# Side-chain replacements in a nanobody against the *Rhizobium* DnaK suppressor protein

The target was the DnaK suppressor protein of *Rhizobium*.

Target sequence: MSEKMENRLKTLRADLQRRVSAIDADLAAALDPDSEDRVTQLENDQVLMEMRKEAREQIISIDAALERLNHGSFGRCVRCLDPIDPGRLEAIPYTPYCVTCARLAG

Starting nanobody, numbered sequentially along the chain: EVQLVESGGGLVQPGGSLTLSCAASGSGKIVATMAWYRQAPGKKRELVAGITRSGRPKYMDSVKGRFTISRDNAKNSVYLQMNSLRAEDTAVYYCAAYAPSPENPDYPTMYWGQGTLVTVSS

In silico complex, binder last:
């Protein structure tokens, strides 16, 4: 069980890291300061930075889940310590919360 | 970043008592749930007892009635009173605390102490 979940988390993490790296490369492109393409590029850069932020947040959540797996705390809600439903872990393997506590965390 | 400092481990005879303490320091953030885990030789680390920020305790069946968890939110500290100790309670006991991650506040980060050894032997 834990080896399968660990591999699943690592695969998801690797996919997200590739997305971050691709966004980093796009953001490194030089700006043309004297063209109207500069305005469109800056708007696109804001979208890319938001996508990168979301991907980085998911990577942090996955790393936290891998740490829980390595230390033997994976599968329990971090707020109430009840077991997290297996179906929920199948859907959101990096979740730290049971359904009830996820609603309370908002 | 939160740092956890454990104390109170030692050698005790069966039927004896120990009190474990753990203080959380750093960041200034209030830790949420605090817990004690233990790891016996050759076994995986397991939950022993936990306590939410509001003070609601949870105990694993193997320790119910013998162990009491409590916390002092003003000191960011958690305590485990262990009574009627048995040989199977021998383990390294780890303090754990959950606090919001600075980089992802919706997903708490788990912090661990270095552990304190409890040996129950006659």
């Amino acid at each position: 069980m834990s080896e399968k979940m660990e591999n699943r988390l690592k695969t998801l993490r690797a996919d997200l890291q590739r997305r971050v790296s691709a966004i980093d490369a796009d953001l490194a492109a030089a700006l043309d300061p004297d063209s109207e393409d500069r305005v469109t590029q800056l708007e696109n850069d804001q979208v890319l930075m938001e996508m990168r932020k979301e991907a980085r947040e998911q990577i942090i959540s996955i790393d936290a889940a891998l740490e829980r797996l390595n230390h033997g705390s994976f599968g329990r809600c971090v707020r109430c310590l009840d077991p997290i439903d297996p179906g929920r872990l199948e859907a959101i393997p990096y979740t730290p919360y049971c359904v009830t506590c996820a609603r309370l965390a908002g | 970043e939160v740092q956890l400092v454990e104390s109170g481990g030692g050698l005790v005879q069966p039927g004896g008592s120990l009190t474990l303490s753990c203080a959380a320091s750093g960041s200034g953030k209030i830790v949420a749930t605090m817990a004690w885990y233990r790891q016996a030789p050759g076994k995986k680390r397991e939950l022993v007892a936990g306590i939410t920020r509001s003070g609601r305790p949870k105990y694993m069946d193997s320790v119910k009635g013998r162990f009491t968890i409590s916390r002092d939110n003003a000191k960011n500290s958690v305590y485990l009173q262990m009574n009627s100790l048995r040989a199977e309670d021998t383990a390294v006991y780890y303090c754990a605390a959950y606090a919001p991650s600075p980089e992802n506040p919706d997903y708490p980060t788990m912090y661990w102490g270095q552990g304190t050894l409890v040996t129950v032997s006659s």

All structures and changes in binding described here were predicted, not measured.

## 1. Thr33Ser/Asp106Tyr

The Thr33Ser/Asp106Tyr mutant was predicted to underperform the starting design by a wide margin. In CDR1, Thr33 had hydrogen-bonded to the backbone of target Val78 and Arg79 and rested against Arg79 and Leu81, whereas Asp106 in CDR3 only grazed target Tyr97. The mutant could not be placed reliably, leaving the responsibility of each replacement open.

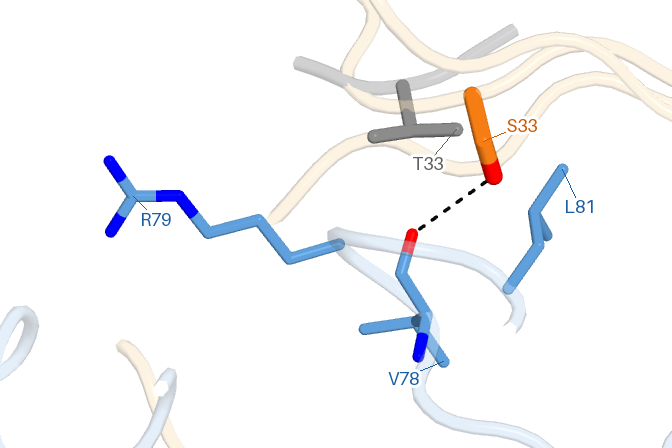
Thr33Ser near target Val78, Arg79 and Leu81, with the old side chain gray, the new one orange and target residues blue. Only one of the repeated predictions is pictured each time, with dashes for its possible hydrogen bonds; only those that persist from model to model count as bonds in the text.

## 2. Asp106Tyr

With Asp106Tyr alone, predicted affinity stayed about where it was, and the starting design was retained. The tyrosine found no lasting partner on the target. This pointed to Thr33Ser, alone or in combination, as the source of the preceding loss.

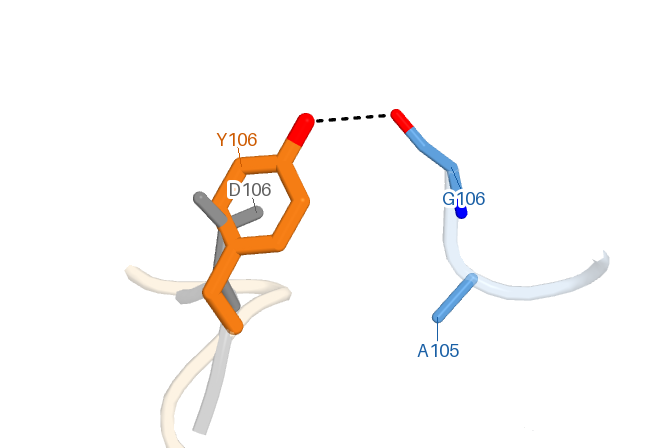
Asp106Tyr with target Ala105 and Gly106.

## 3. Gly50Leu

Carrying Gly50Leu, the binder was expected to attach far less firmly than the starting design. Gly50 in CDR2 lay just within reach of target Leu81. No dependable model of the mutant complex emerged, but a leucine probably lacked room at this position.

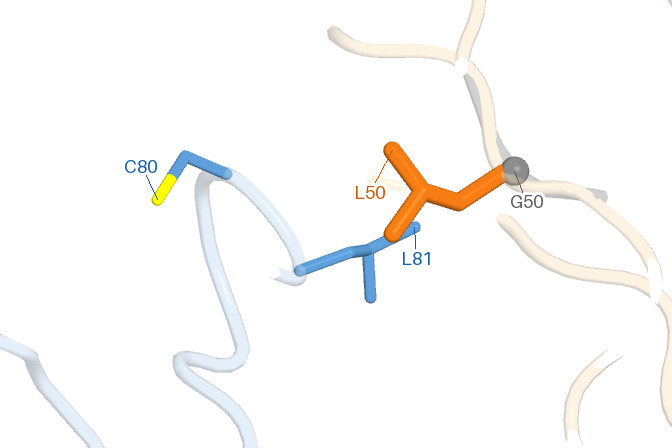
Gly50Leu, superimposed on the earlier design's pose, with target Cys80 and Leu81.

## 4. Ala32Leu/Tyr98Ala

When the binder took on Ala32Leu/Tyr98Ala, its predicted engagement was enhanced, making this the best design so far. Position 32 made no consistent target contact before or after. Tyr98 in CDR3 had leaned on target Val78, which alanine only brushed, while binder Met110 gained a contact with target Arg68. Removing the ring may have let CDR3 settle differently, although neither replacement was tested alone.

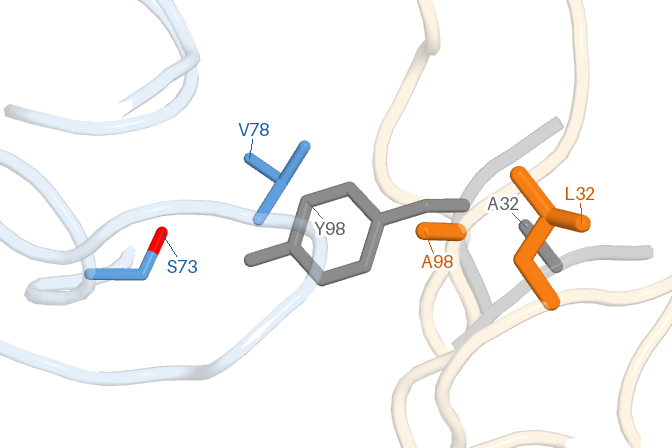
Ala32Leu/Tyr98Ala with target Ser73 and Val78.

## 5. Thr33Ser

Modelled binding by the Thr33Ser mutant trailed that of the best design so far. Serine still touched target Leu81 but lost the packing against Arg79, and its hydrogen bond moved from the backbone of Arg79 to that of Val78. Binder Leu47 also parted from target Leu81, and new contacts by binder Leu32 and Thr52 did not compensate. The methyl group of threonine probably both filled space and oriented the hydroxyl.

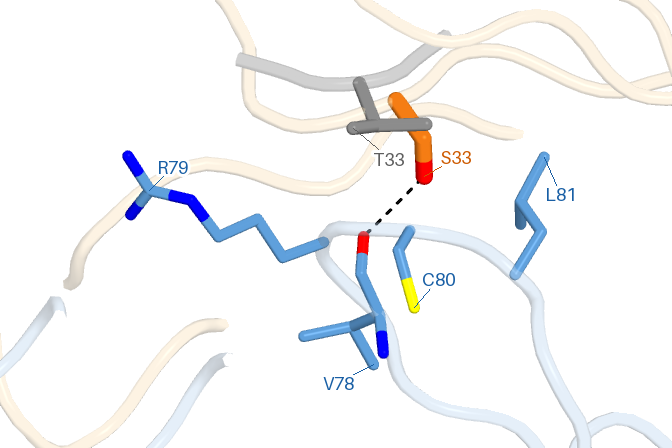
Thr33Ser with target Val78, Arg79, Cys80 and Leu81.

## 6. Gly50Glu/Met110Leu

Once Gly50Glu/Met110Leu was introduced, binding was predicted to be far poorer. Gly50 had bordered target Leu81, and Met110 had lain against target Arg68 and Val78; the mutant's own contacts were uncertain. Crowding at position 50 would agree with the Gly50Leu result, but a contribution from Met110Leu could not be excluded.

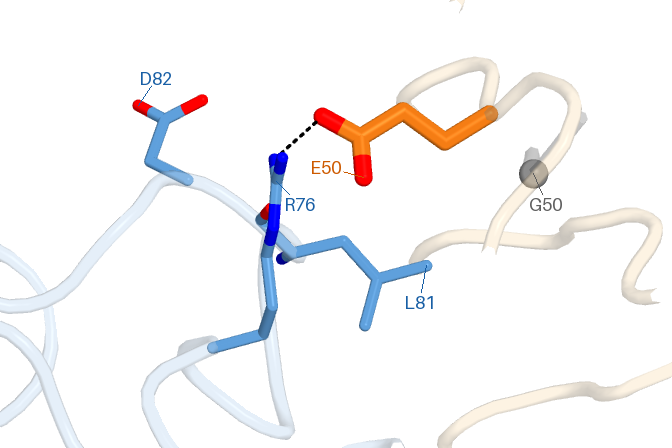
Gly50Glu with target Arg76, Leu81 and Asp82.

## 7. Glu103Phe/Pro108Asn

In the predictions, Glu103Phe/Pro108Asn underperformed the best design so far. Within CDR3, Glu103 had touched target Ile60, and Pro108 had nestled against target Val78, Pro96 and Tyr97. A polar amide might suit that largely nonpolar patch poorly, but the mutant gave no trustworthy structure and the two effects were not separated.

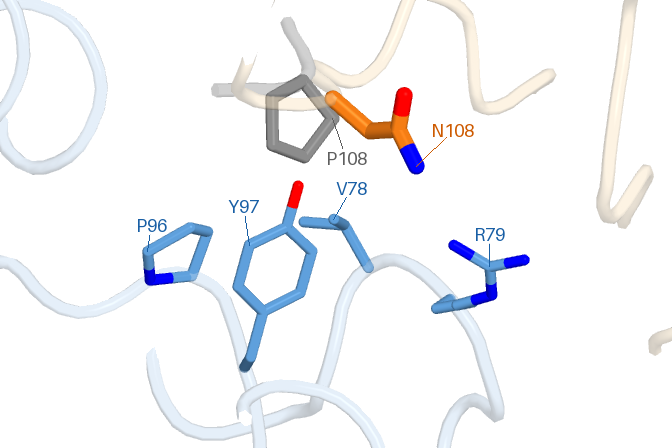
Pro108Asn with target Val78, Arg79, Pro96 and Tyr97.

## 8. Met110Phe

With Met110Phe, computed affinity fell. The ring kept the contact with target Val78 but met Ser73 in place of Arg68. A flexible, unbranched methionine may have spanned Arg68 and Val78 in a way that a rigid ring could not.

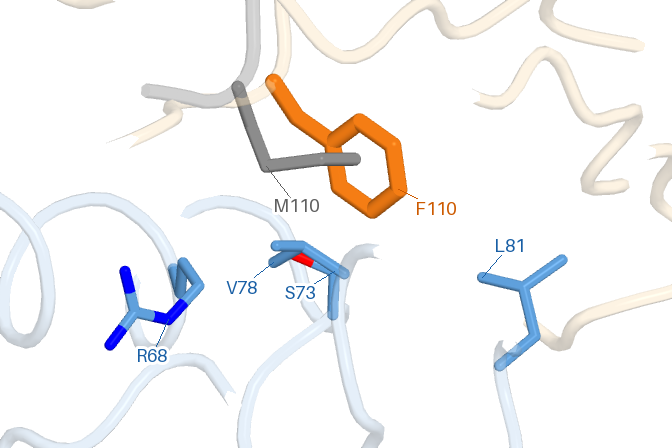
Met110Phe with target Arg68, Ser73, Val78 and Leu81.

## 9. Asp106Thr

Carrying Asp106Thr, the binder was expected to attach more firmly, and the replacement was kept. Aspartate had skimmed target Tyr97 and threonine had no persistent partner, so the contacts did not explain the gain. Loss of charge alone seemed insufficient, since tyrosine had earlier made little difference.

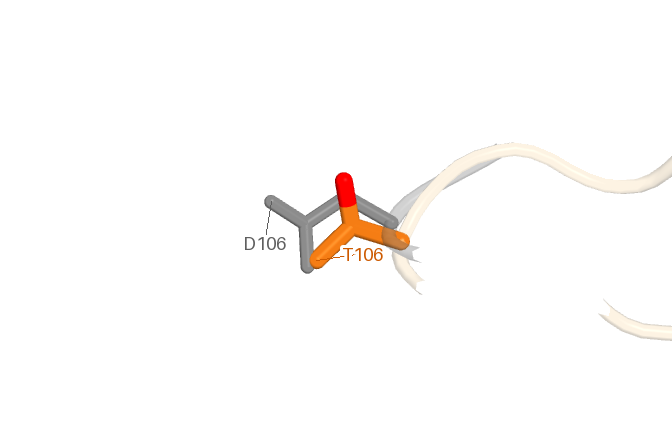
Asp106Thr, with no target residue near enough to be drawn.

## 10. Asn104Ser/Tyr107Gly

When the binder took on Asn104Ser/Tyr107Gly, its modelled engagement was impaired. Serine lost the contact of Asn104 with target Glu57. Tyr107 had packed against target Ser61 and Pro96, whereas glycine scarcely reached Pro96 and Tyr97. Binder Glu103 and Pro108 also lost target Ile60 and Pro96, respectively, suggesting that the paired truncation loosened CDR3.

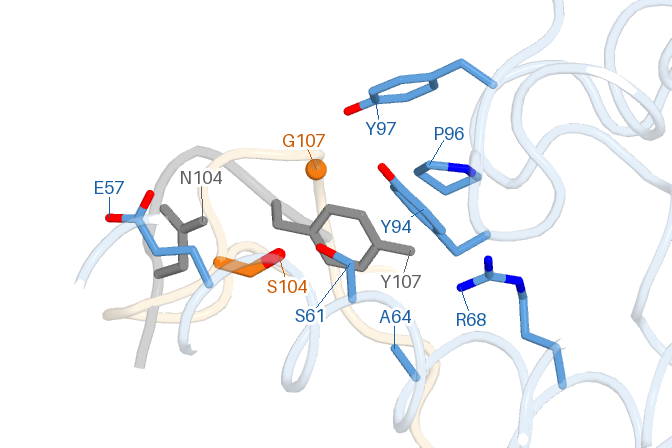
Asn104Ser/Tyr107Gly with target residues including Glu57, Ser61, Pro96 and Tyr97.

## 11. Lys58Leu/Ala98Arg

Predicted binding by the Lys58Leu/Ala98Arg mutant fell far behind that of the best design so far. Lys58 in CDR2, although close to the like charge of target Arg76, had lain along Leu81 and formed a salt bridge with Asp82. Leucine could not form that bridge, and Arg98 brought bulk and charge to a position beside target Val78. Either might have been costly, but the bound arrangement remained unresolved.

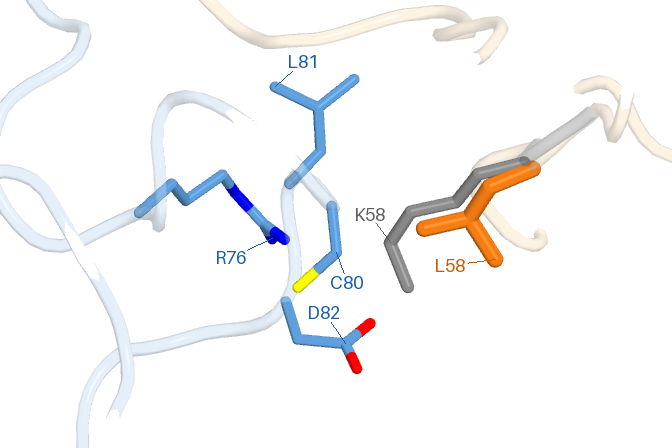
Lys58Leu, superimposed on the earlier design's pose, with target Arg76, Cys80, Leu81 and Asp82.

## 12. Tyr107Ile

The Tyr107Ile mutant was predicted to outperform the best design so far and took its place. Tyrosine had contacted target Ser61 and Pro96; isoleucine left Pro96 and sat against Glu57, Ile60 and Ser61. Its compact, branched side chain apparently fitted this helical face better, with Ile60 offering a hydrophobic partner.

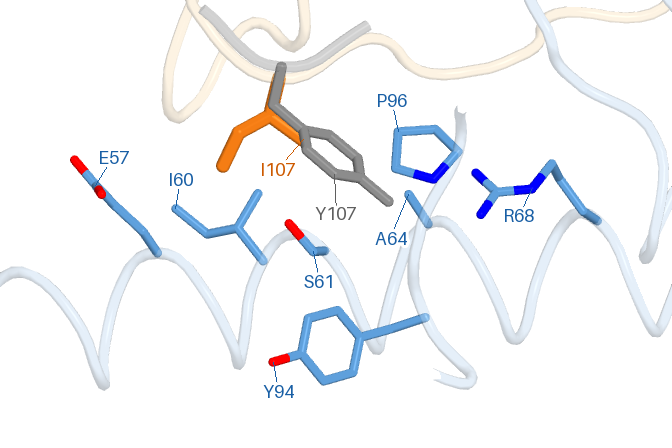
Tyr107Ile with target residues including Glu57, Ile60, Ser61 and Pro96.

## 13. Pro108Val

With Pro108Val, predicted affinity declined. Valine retained the packing against target Val78, Pro96 and Tyr97, and the backbones of binder Val108 and Pro105 gained hydrogen bonds to target Arg68 and Tyr97, respectively. However, binder Glu103 lost target Ile60. The restraint that proline placed on the loop may have mattered more than the added bonds.

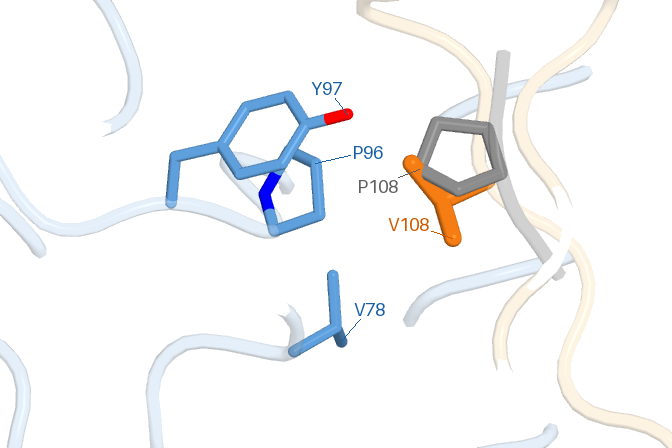
Pro108Val with target Val78, Pro96 and Tyr97.

## 14. Arg53Ala

Carrying Arg53Ala, the binder was expected to attach with about equal firmness, and the replacement was not kept. Neither side chain at this CDR2 position engaged the target consistently, which probably accounted for the tolerance.

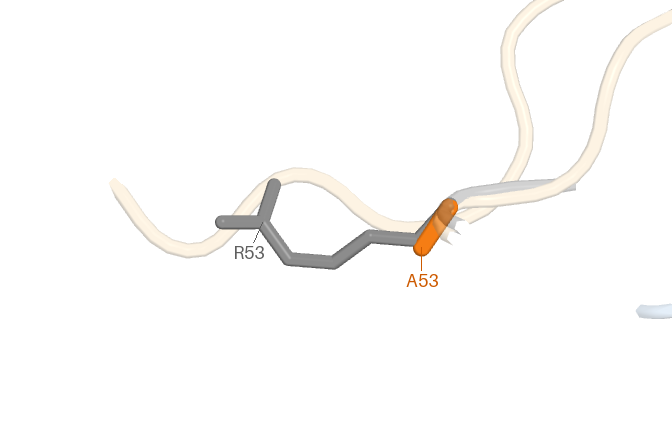
Arg53Ala, with no target residue near enough to be drawn.

## 15. Thr33Ser/Pro108Val

When the binder took on Thr33Ser/Pro108Val, its computed engagement was impaired, as with each replacement separately. Ser33 again gave up target Arg79 for the Val78 backbone, and Val108 again bonded through its backbone to target Arg68. Binder Leu47 lost target Leu81 and binder Glu103 lost target Ile60, so neither replacement appeared to repair the other's losses.

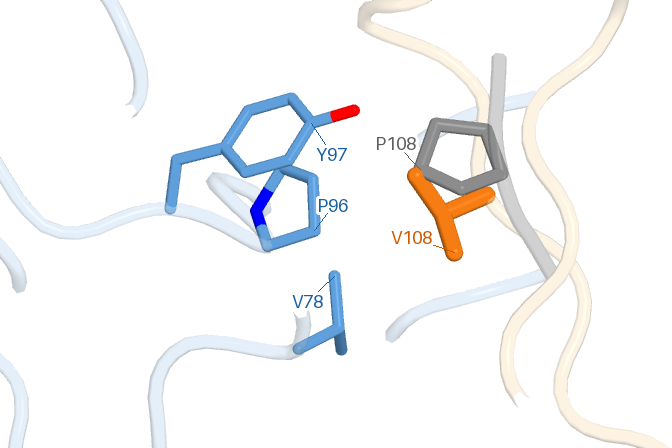
Pro108Val in the double mutant, with target Val78, Pro96 and Tyr97.

## 16. Thr106Tyr/Pro108Val

Modelled binding by the Thr106Tyr/Pro108Val mutant resembled that of the best design so far, which was retained. Unlike threonine, Tyr106 packed against target Tyr97, Ala102, Ala105 and Gly106, and hydrogen-bonded to the backbone of Ala102 and Gly106. Val108 made the same contacts as before. Because Pro108Val alone had been unfavorable, the tyrosine appeared to offset its cost, although it had made no such lasting contacts in the starting design.

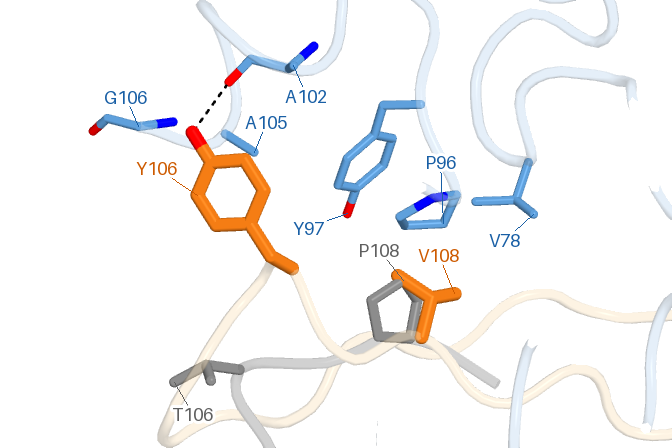
Thr106Tyr/Pro108Val with target Val78, Pro96, Tyr97, Ala102, Ala105 and Gly106.

## 17. Ile107Asp

Once Ile107Asp was made, binding was predicted to be far poorer. Aspartate hydrogen-bonded to target Ser61 but surrendered the packing against Glu57, Ile60 and Ser61. That bond probably could not repay the loss of nonpolar contact and the arrival of a negative charge near Glu57.

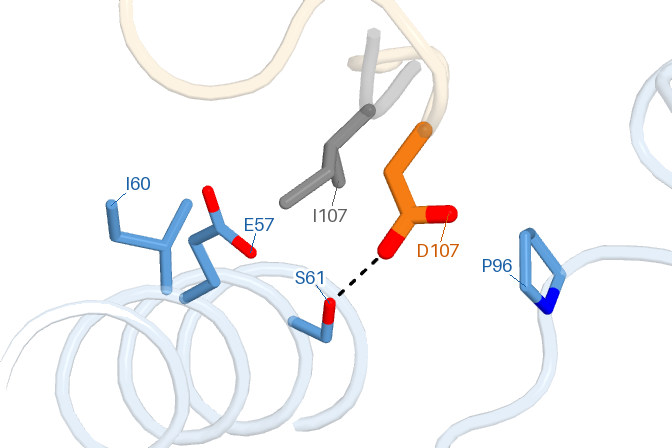
Ile107Asp with target Glu57, Ile60, Ser61 and Pro96.

## The final design and the preferences of the target

The best design overall carried Ala32Leu/Tyr98Ala/Asp106Thr/Tyr107Ile. It was predicted to bind far better than the starting nanobody, and its interface was modelled with moderate confidence.

Final sequence: EVQLVESGGGLVQPGGSLTLSCAASGSGKIVLTMAWYRQAPGKKRELVAGITRSGRPKYMDSVKGRFTISRDNAKNSVYLQMNSLRAEDTAVYYCAAAAPSPENPTIPTMYWGQGTLVTVSS

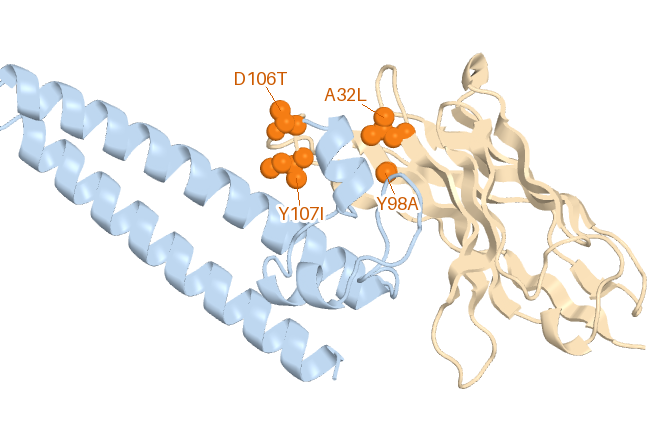
The final complex, with the target pale blue, the binder pale orange and side chains that differ from the start as orange spheres.

Against the target loop from Arg76 to Asp82, the predictions favored threonine at binder position 33, for both packing and hydrogen bonding, and glycine at 50. Lys58 supplied a salt bridge, though its value was never isolated. Framework residues Tyr37, Leu47, Met60 and Trp112 also met the target but were not varied.

In CDR3, the predictions favored nonpolar side chains of particular shapes: branched isoleucine at 107 against the target helix at Ile60, proline at 108 against target Val78, Pro96 and Tyr97, and flexible methionine at 110 across target Arg68 and Val78. They also favored threonine at 106, for no evident structural reason, and alanine at 98 when paired with leucine at 32. They disfavored serine at 33, bulk at 50, aspartate at 107, valine alone at 108 and phenylalanine at 110.